Substitutions in a nanobody against an Acinetobacter tetratricopeptide repeat protein

The target was a tetratricopeptide repeat protein from Acinetobacter, possibly a single domain of it: MNLEEANNFFKQALEAKQNNQIDKAIELLSQIKKSSDDLKKVYARAQFNLGFLLKKQNRLVEAEEAYKNVLREDRAETYASAQLNLGNILDDLKRFEEAEEAYKKVLREDSADSYASAQLNLGNILDDLKRFEEAVILAKVMDTLSL

The starting nanobody, numbered sequentially along its chain: QVQLVESGGGLVQAGDSLRLSCAASGRSPQPFVVAWFRQAPGKEREFVAAINPARGITYYADSVRGRFTISKDNAKNTVNLRMNSLKSEDTAIYYCAAITFALEDSPRSEDDYIYWGQGTQVTVSS

The predicted pose of the binder on its target:
Amino acid sequence: MNLEEANNFFKQALEAKQNNQIDKAIELLSQIKKSSDDLKKVYARAQFNLGFLLKKQNRLVEAEEAYKNVLREDRAETYASAQLNLGNILDDLKRFEEAEEAYKKVLREDSADSYASAQLNLGNILDDLKRFEEAVILAKVMDTLSL
Amino acid sequence: QVQLVESGGGLVQAGDSLRLSCAASGRSPQPFVVAWFRQAPGKEREFVAAINPARGITYYADSVRGRFTISKDNAKNTVNLRMNSLKSEDTAIYYCAAITFALEDSPRSEDDYIYWGQGTQVTVSS
Repeated sequence: MNLEEANNFFKQALEAKQNNQIDKAIELLSQIKKSSDDLKKVYARAQFNLGFLLKKQNRLVEAEEAYKNVLREDRAETYASAQLNLGNILDDLKRFEEAEEAYKKVLREDSADSYASAQLNLGNILDDLKRFEEAVILAKVMDTLSL
Repeated sequence: QVQLVESGGGLVQAGDSLRLSCAASGRSPQPFVVAWFRQAPGKEREFVAAINPARGITYYADSVRGRFTISKDNAKNTVNLRMNSLKSEDTAIYYCAAITFALEDSPRSEDDYIYWGQGTQVTVSS
């Protein structure tokens, strides 16, 4: 697959999405591979859109994999958005430490929008982790007192 | 659990102004986009306006451009829709919606929105 063919598949996938043909859009995006350097950017966009559509179908494990395939060196702005969305999926799955890691990978220079959202979401995660640790400590204290 | 709560709906005369507010309650990921949609009786729900609250980037349906203004109120942590020069065709239930996932596409498709308010009625009489 050359760049012209990859761009054509990507265009068709967006058209299928607009026509609510989500399965067709997913199939078209899945065919775009990172087989050469000139495909890196369209591949990053394809994996990002694939992750988004898989999320809409509640296919969270597959969405996680697609977002992880987006690399900063391939397209920094798309990487920032992918790490934000990955963090959100991991938060939904209650994998809070992994969500924290994903949010921390979002840099302001990659995308100011995604960075702002990631920092606020990171704050929420850290607050939940702090409250969970406090609850575990309290439960151990209550058990020790045998009240 | 996130709940979006609209306020500010009511009955007004054509040509009047009205201001809707959207507030979030509960813990949620920060919204990437907050939008207003509306549904007139017997019609499909349609896009009105959207904002990326981090950057203040705004989007408008053609039918409301120049009359409606979407904005973030940082002091109250609300997203507001100021509606000027109201017309009878603006009569609808107005819904606040939010998505926490980054979009590559325009934020106009209701299918991309995860969180929805219950709606507030706006009625514009002639």

All structures and effects described here were computed, not measured, and remain unverified predictions.

The first step made I99M in the binder's CDR3, and predicted binding was sharply reduced relative to the starting design, the initial reference. Ile99 had rested against the target's Phe52, whereas the methionine variant could not be placed with confidence. A compact, branched side chain may have suited that ring better than a long, flexible one. Ile99 was kept.

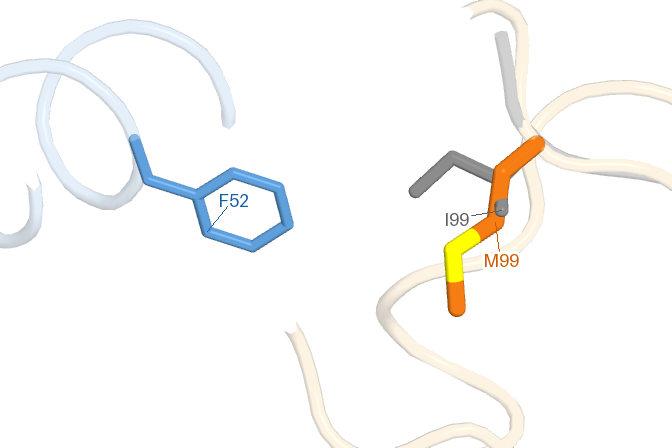
I99M overlaid on the earlier pose beside target Phe52, with the old side chain gray, the new one orange and target residues blue. Throughout, dashed lines are the polar contacts of just the one model drawn; the text follows the consensus of the predictions, so the two can differ.

The next variant, F101L in CDR3, gave a loss of predicted affinity. Phe101 had lain against the target's Phe52, Lys55, Asn85, Asn88 and Ile89. Leucine kept these contacts except for Ile89, which suggested that it was too short to fill the site. The reference was unchanged.

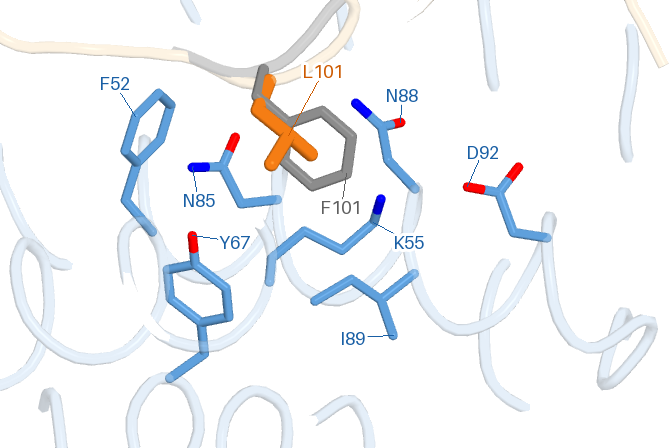
F101L among target residues including Phe52, Lys55, Asn88 and Ile89.

For R27D in CDR1 together with D112R in CDR3, the computed change in binding was a large decrease. Arg27 had formed salt bridges with the target's Asp91 and Asp128, while Asp112 had paired with target Lys56 and touched Phe52. No reliable pose emerged. Both reversals would have replaced attraction with repulsion, but their effects could not be separated, and both were dropped.

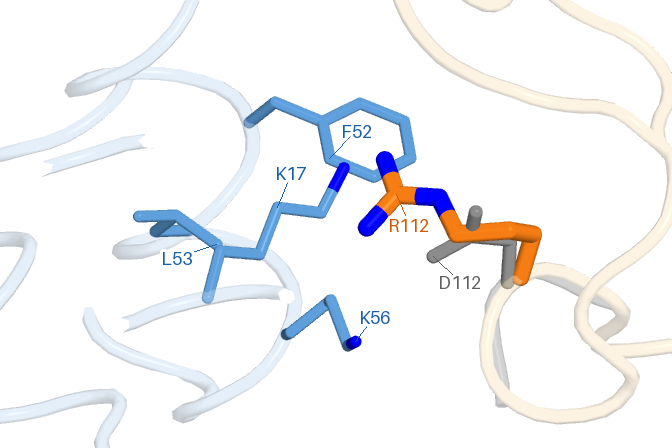
D112R overlaid on the earlier pose near target Lys17, Phe52, Leu53 and Lys56.

With R55D in CDR2 and D112I, binding was expected to be poorer. The binder's Arg55 had made a salt bridge with target Asp113, and Asp55 now put a like charge beside it. Ile112 could not pair with target Lys56 and only grazed Phe52. Either change could have been responsible, and neither was retained.

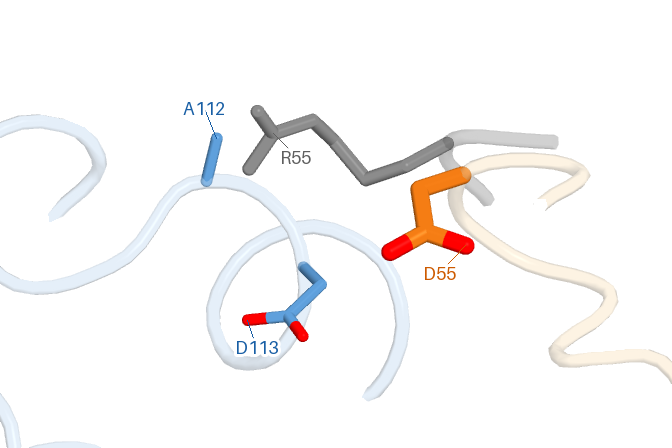
R55D beside target Ala112 and Asp113.

Judged against the reference, F101W diminished predicted binding. The phenylalanine had fitted among the target's Phe52, Lys55, Asn85, Asn88 and Ile89, but the tryptophan variant had no dependable pose. Its fused rings were perhaps too broad for the site, and it was set aside.

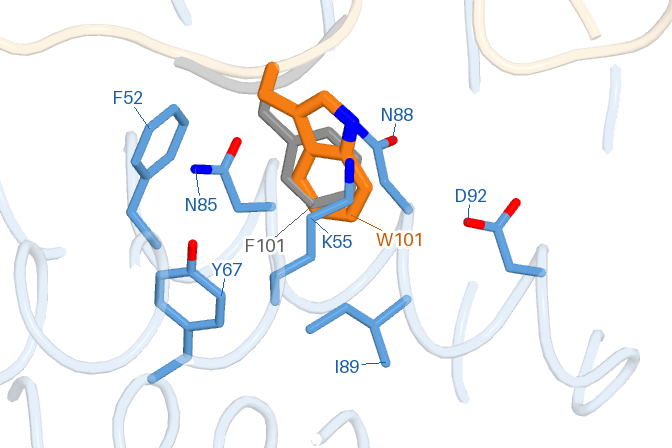
F101W with target Phe52, Lys55, Asn88, Ile89 and their neighbors.

The effect of Q30R in CDR1 was predicted to be stronger binding. Gln30 had packed against target Leu120 and hydrogen-bonded through its backbone to Asn121. Arginine preserved both interactions and also reached Ala116 and Ser117, while the binder's Ala54 gained contact with target Asp113. The longer side chain plausibly helped by covering more of the helical surface. This variant became the reference.

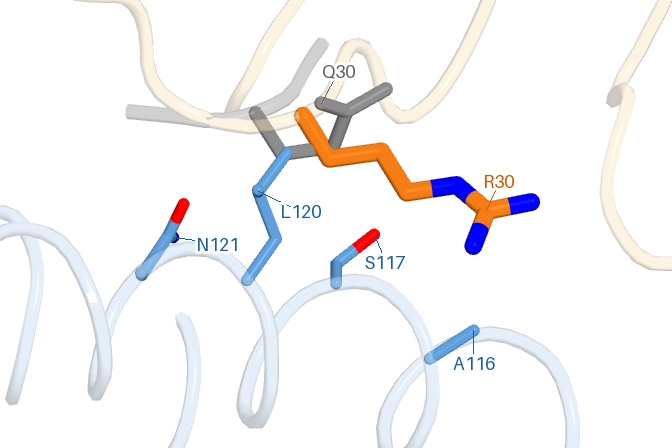
Q30R beside target Ala116, Ser117, Leu120 and Asn121.

After R27M, modelled binding was greatly reduced. Arg27 had bridged to the target's Asp91 and Asp128, lain against Asn124 and hydrogen-bonded to its backbone. With methionine, the binder's placement became uncertain. The substitution removed a like charge near target Arg131, but losing the salt bridges apparently mattered more. Arg27 stayed.

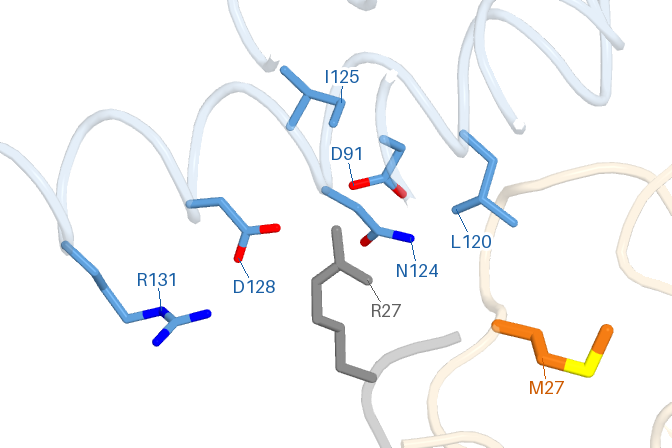
R27M overlaid on the earlier pose near target Asp91, Asn124, Asp128 and Arg131.

The CDR1 variant P29F showed a large loss of predicted affinity. Pro29 had only brushed the target's Leu120, Asn121 and Asn124, and phenylalanine did no more than brush Leu120 and Asn124. The binder's Arg30 moved from target Ala116 and Ser117 to hydrogen-bond with Asn88, and Arg27 stopped packing against Asn124. Proline's rigid backbone may have shaped the loop, and it was kept.

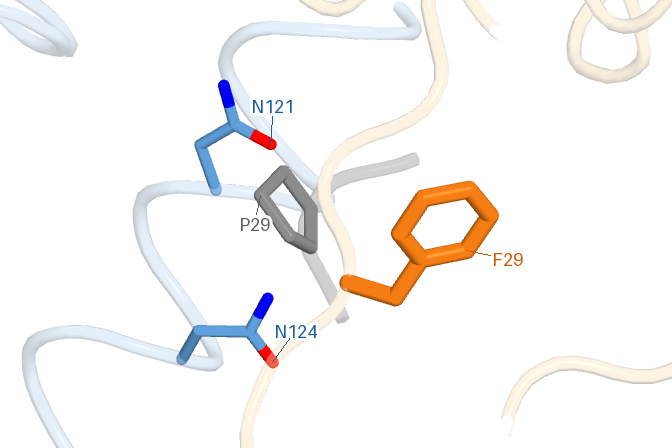
P29F near target Asn121 and Asn124.

For R30E, the computed change in binding was a steep decrease. Arg30 had run along the target's Ala116, Ser117 and Leu120, and the glutamate variant gave no trustworthy pose. Since the similarly sized but neutral glutamine had been tolerated, negative charge near the target's aspartates was the likely problem. The reference held.

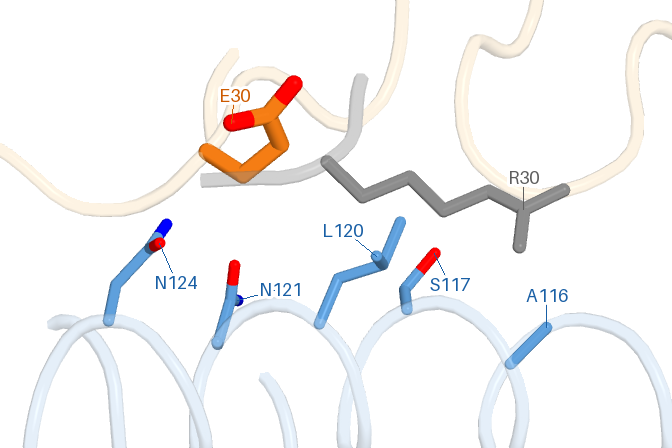
R30E with target Ala116, Ser117, Leu120, Asn121 and Asn124.

With F101Y, binding was predicted to be comparable to that of the reference. Tyrosine kept all the phenylalanine's packing and added a hydrogen bond to target Asp92. The binder's Pro29, Phe32 and Ala54 picked up contacts, but Arg27 lost its packing on target Asn124 and Arg30 left Ala116 and Ser117. Gains and losses may have cancelled, and the substitution was not adopted at this step.

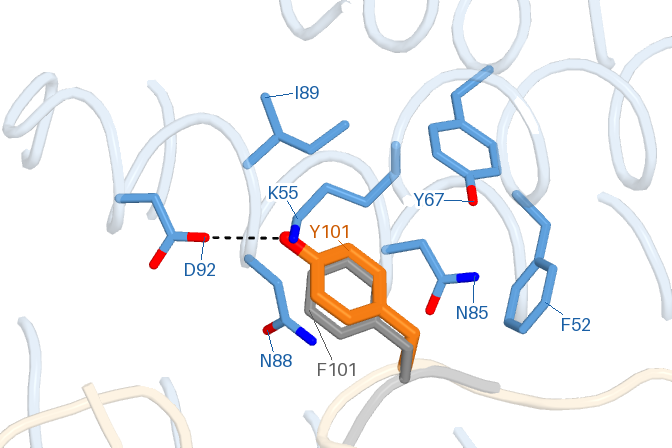
F101Y among target residues including Phe52, Lys55, Ile89 and Asp92.

Judged against the reference, P29F combined with I114F in CDR3 lowered predicted binding. Phe29 merely skimmed target Leu120, and Phe114, like the isoleucine before it, hardly reached target Lys55. The binder's Arg30 lost contact with target Ser117, and Asn52 lost its hydrogen bond to Asp113. The contacts did not explain why the pair cost less than P29F alone. Neither substitution was carried forward.

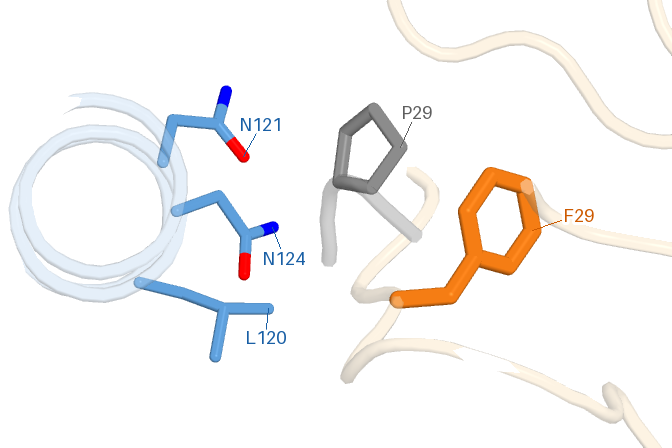
P29F near target Leu120, Asn121 and Asn124.

The effect of P31D with F32Q, both in CDR1, was predicted to be much weaker binding. Pro31 had lightly touched target Ser117, and Phe32 had packed against Leu84 and Asp113. The variant had no well-defined pose. Lost loop rigidity, an acid near the target's Asp113 or the missing aromatic ring could each have contributed. Both were discarded.

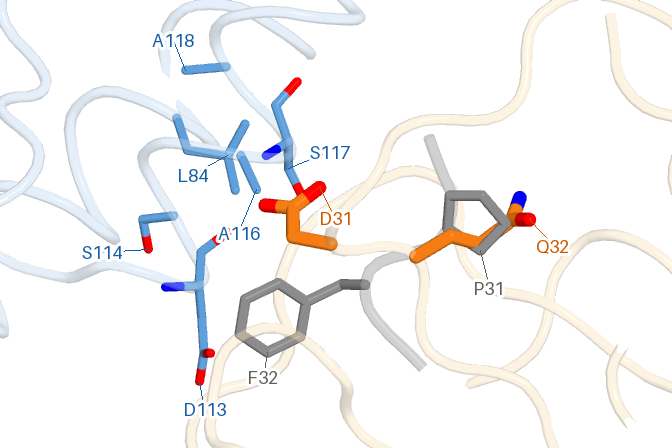
P31D and F32Q overlaid on the earlier pose near target Leu84, Asp113 and Ser117.

After R55S together with F101Y, predicted binding improved. Ser55 gave up arginine's salt bridges to the target's Glu77 and Asp113, but still packed against Asp113 and hydrogen-bonded to it. Tyr101 again bonded to target Asp92. The binder's Arg30 traded target Ala116 and Ser117 for Asn121 packing and a salt bridge with Asp91, Phe32 reached Ser117, and Arg27 lost its packing on Asn124. Because F101Y alone had made little difference, the gain probably came from the smaller serine or from the combination. The double variant became the reference.

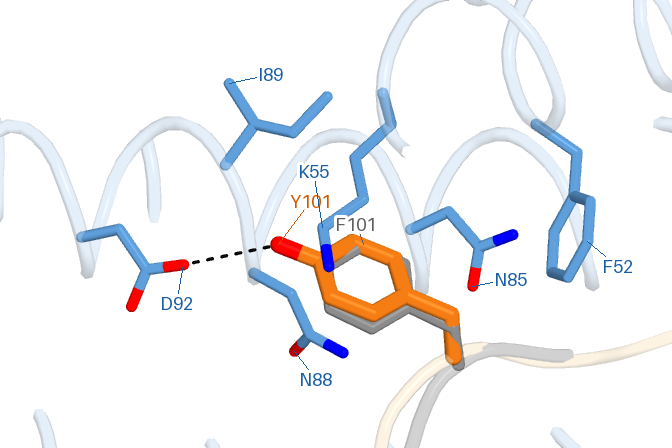
F101Y with target Phe52, Lys55, Asn85, Asn88, Ile89 and Asp92.

The variant carrying F32L and the CDR3 substitution A102P suffered a large loss of predicted affinity. Phe32 had covered the target's Leu84, Asp113 and Ser117, while Ala102 had sat against Ser81 with a backbone hydrogen bond to Asn85. No convincing pose was found. Leucine offered less surface, and proline lacks a backbone amide hydrogen, so either could have done the damage. Both were left out.

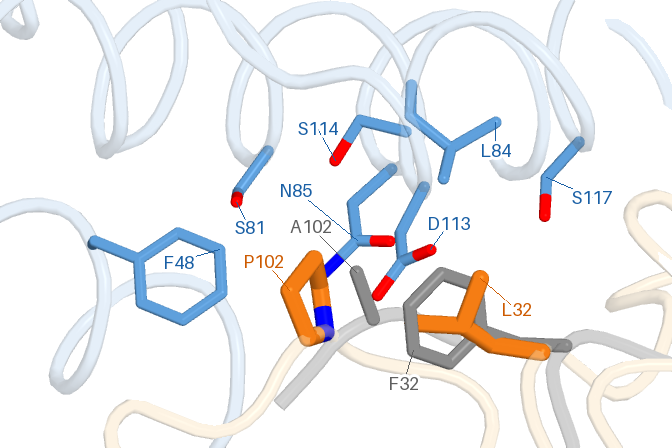
F32L and A102P near target Ser81, Leu84, Asn85, Asp113 and Ser117.

For R27Y, the computed change in binding was a decrease. Arg27 had held a salt bridge to target Asp128, whereas tyrosine made no lasting contact. The binder's Arg30 regained target Leu120 but lost its bridge to Asp91, and Tyr101 came away from Phe52. As with methionine, removing the positive charge seemed the likeliest cause. The reference remained.

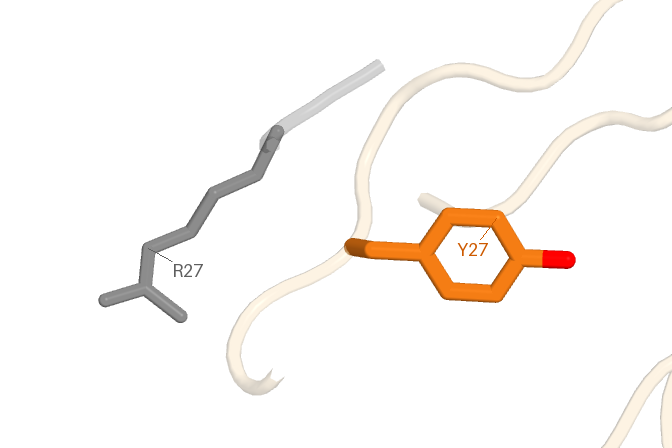
R27Y with the old binder overlaid on the new pose and no target residue close enough to draw.

The best design carried Q30R, R55S and F101Y, and was predicted to bind far better than the start, with moderate confidence in its interface: QVQLVESGGGLVQAGDSLRLSCAASGRSPRPFVVAWFRQAPGKEREFVAAINPASGITYYADSVRGRFTISKDNAKNTVNLRMNSLKSEDTAIYYCAAITYALEDSPRSEDDYIYWGQGTQVTVSS

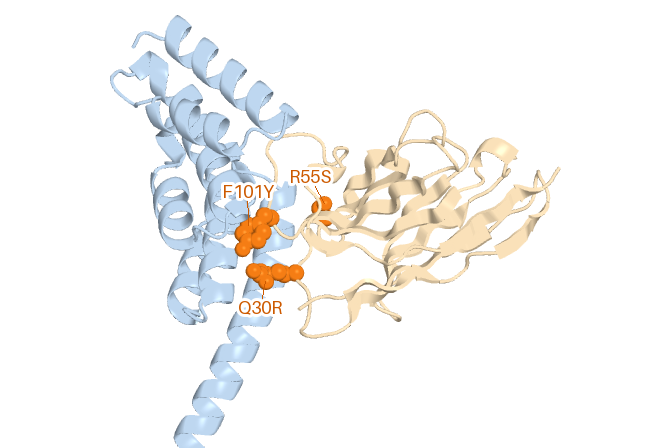
The final complex, with the target pale blue, the binder pale orange and the substituted side chains as orange spheres.

Overall, the predictions favored arginines at binder positions 27 and 30, which in the final model faced the target's Asp128 and its Asp91 and Asp92, respectively. Position 101 suited phenylalanine or tyrosine against target Phe52 and Ile89, with leucine apparently too small and tryptophan too broad. Near target Asp113, the preferred design used neutral hydrogen-bonding side chains, Asn52 and Ser55. The binder's Leu103 against target Phe52 and Glu104 paired with Arg45 also supported the modelled interface, though neither was varied.

The predictions argued against acidic side chains facing the target's aspartates, uncharged replacements for the binder's Arg27, phenylalanine in place of Pro29 and methionine in place of Ile99. They also favored keeping the binder's Pro31, Phe32, Ala102 and Asp112, although these were only ever changed in pairs of substitutions.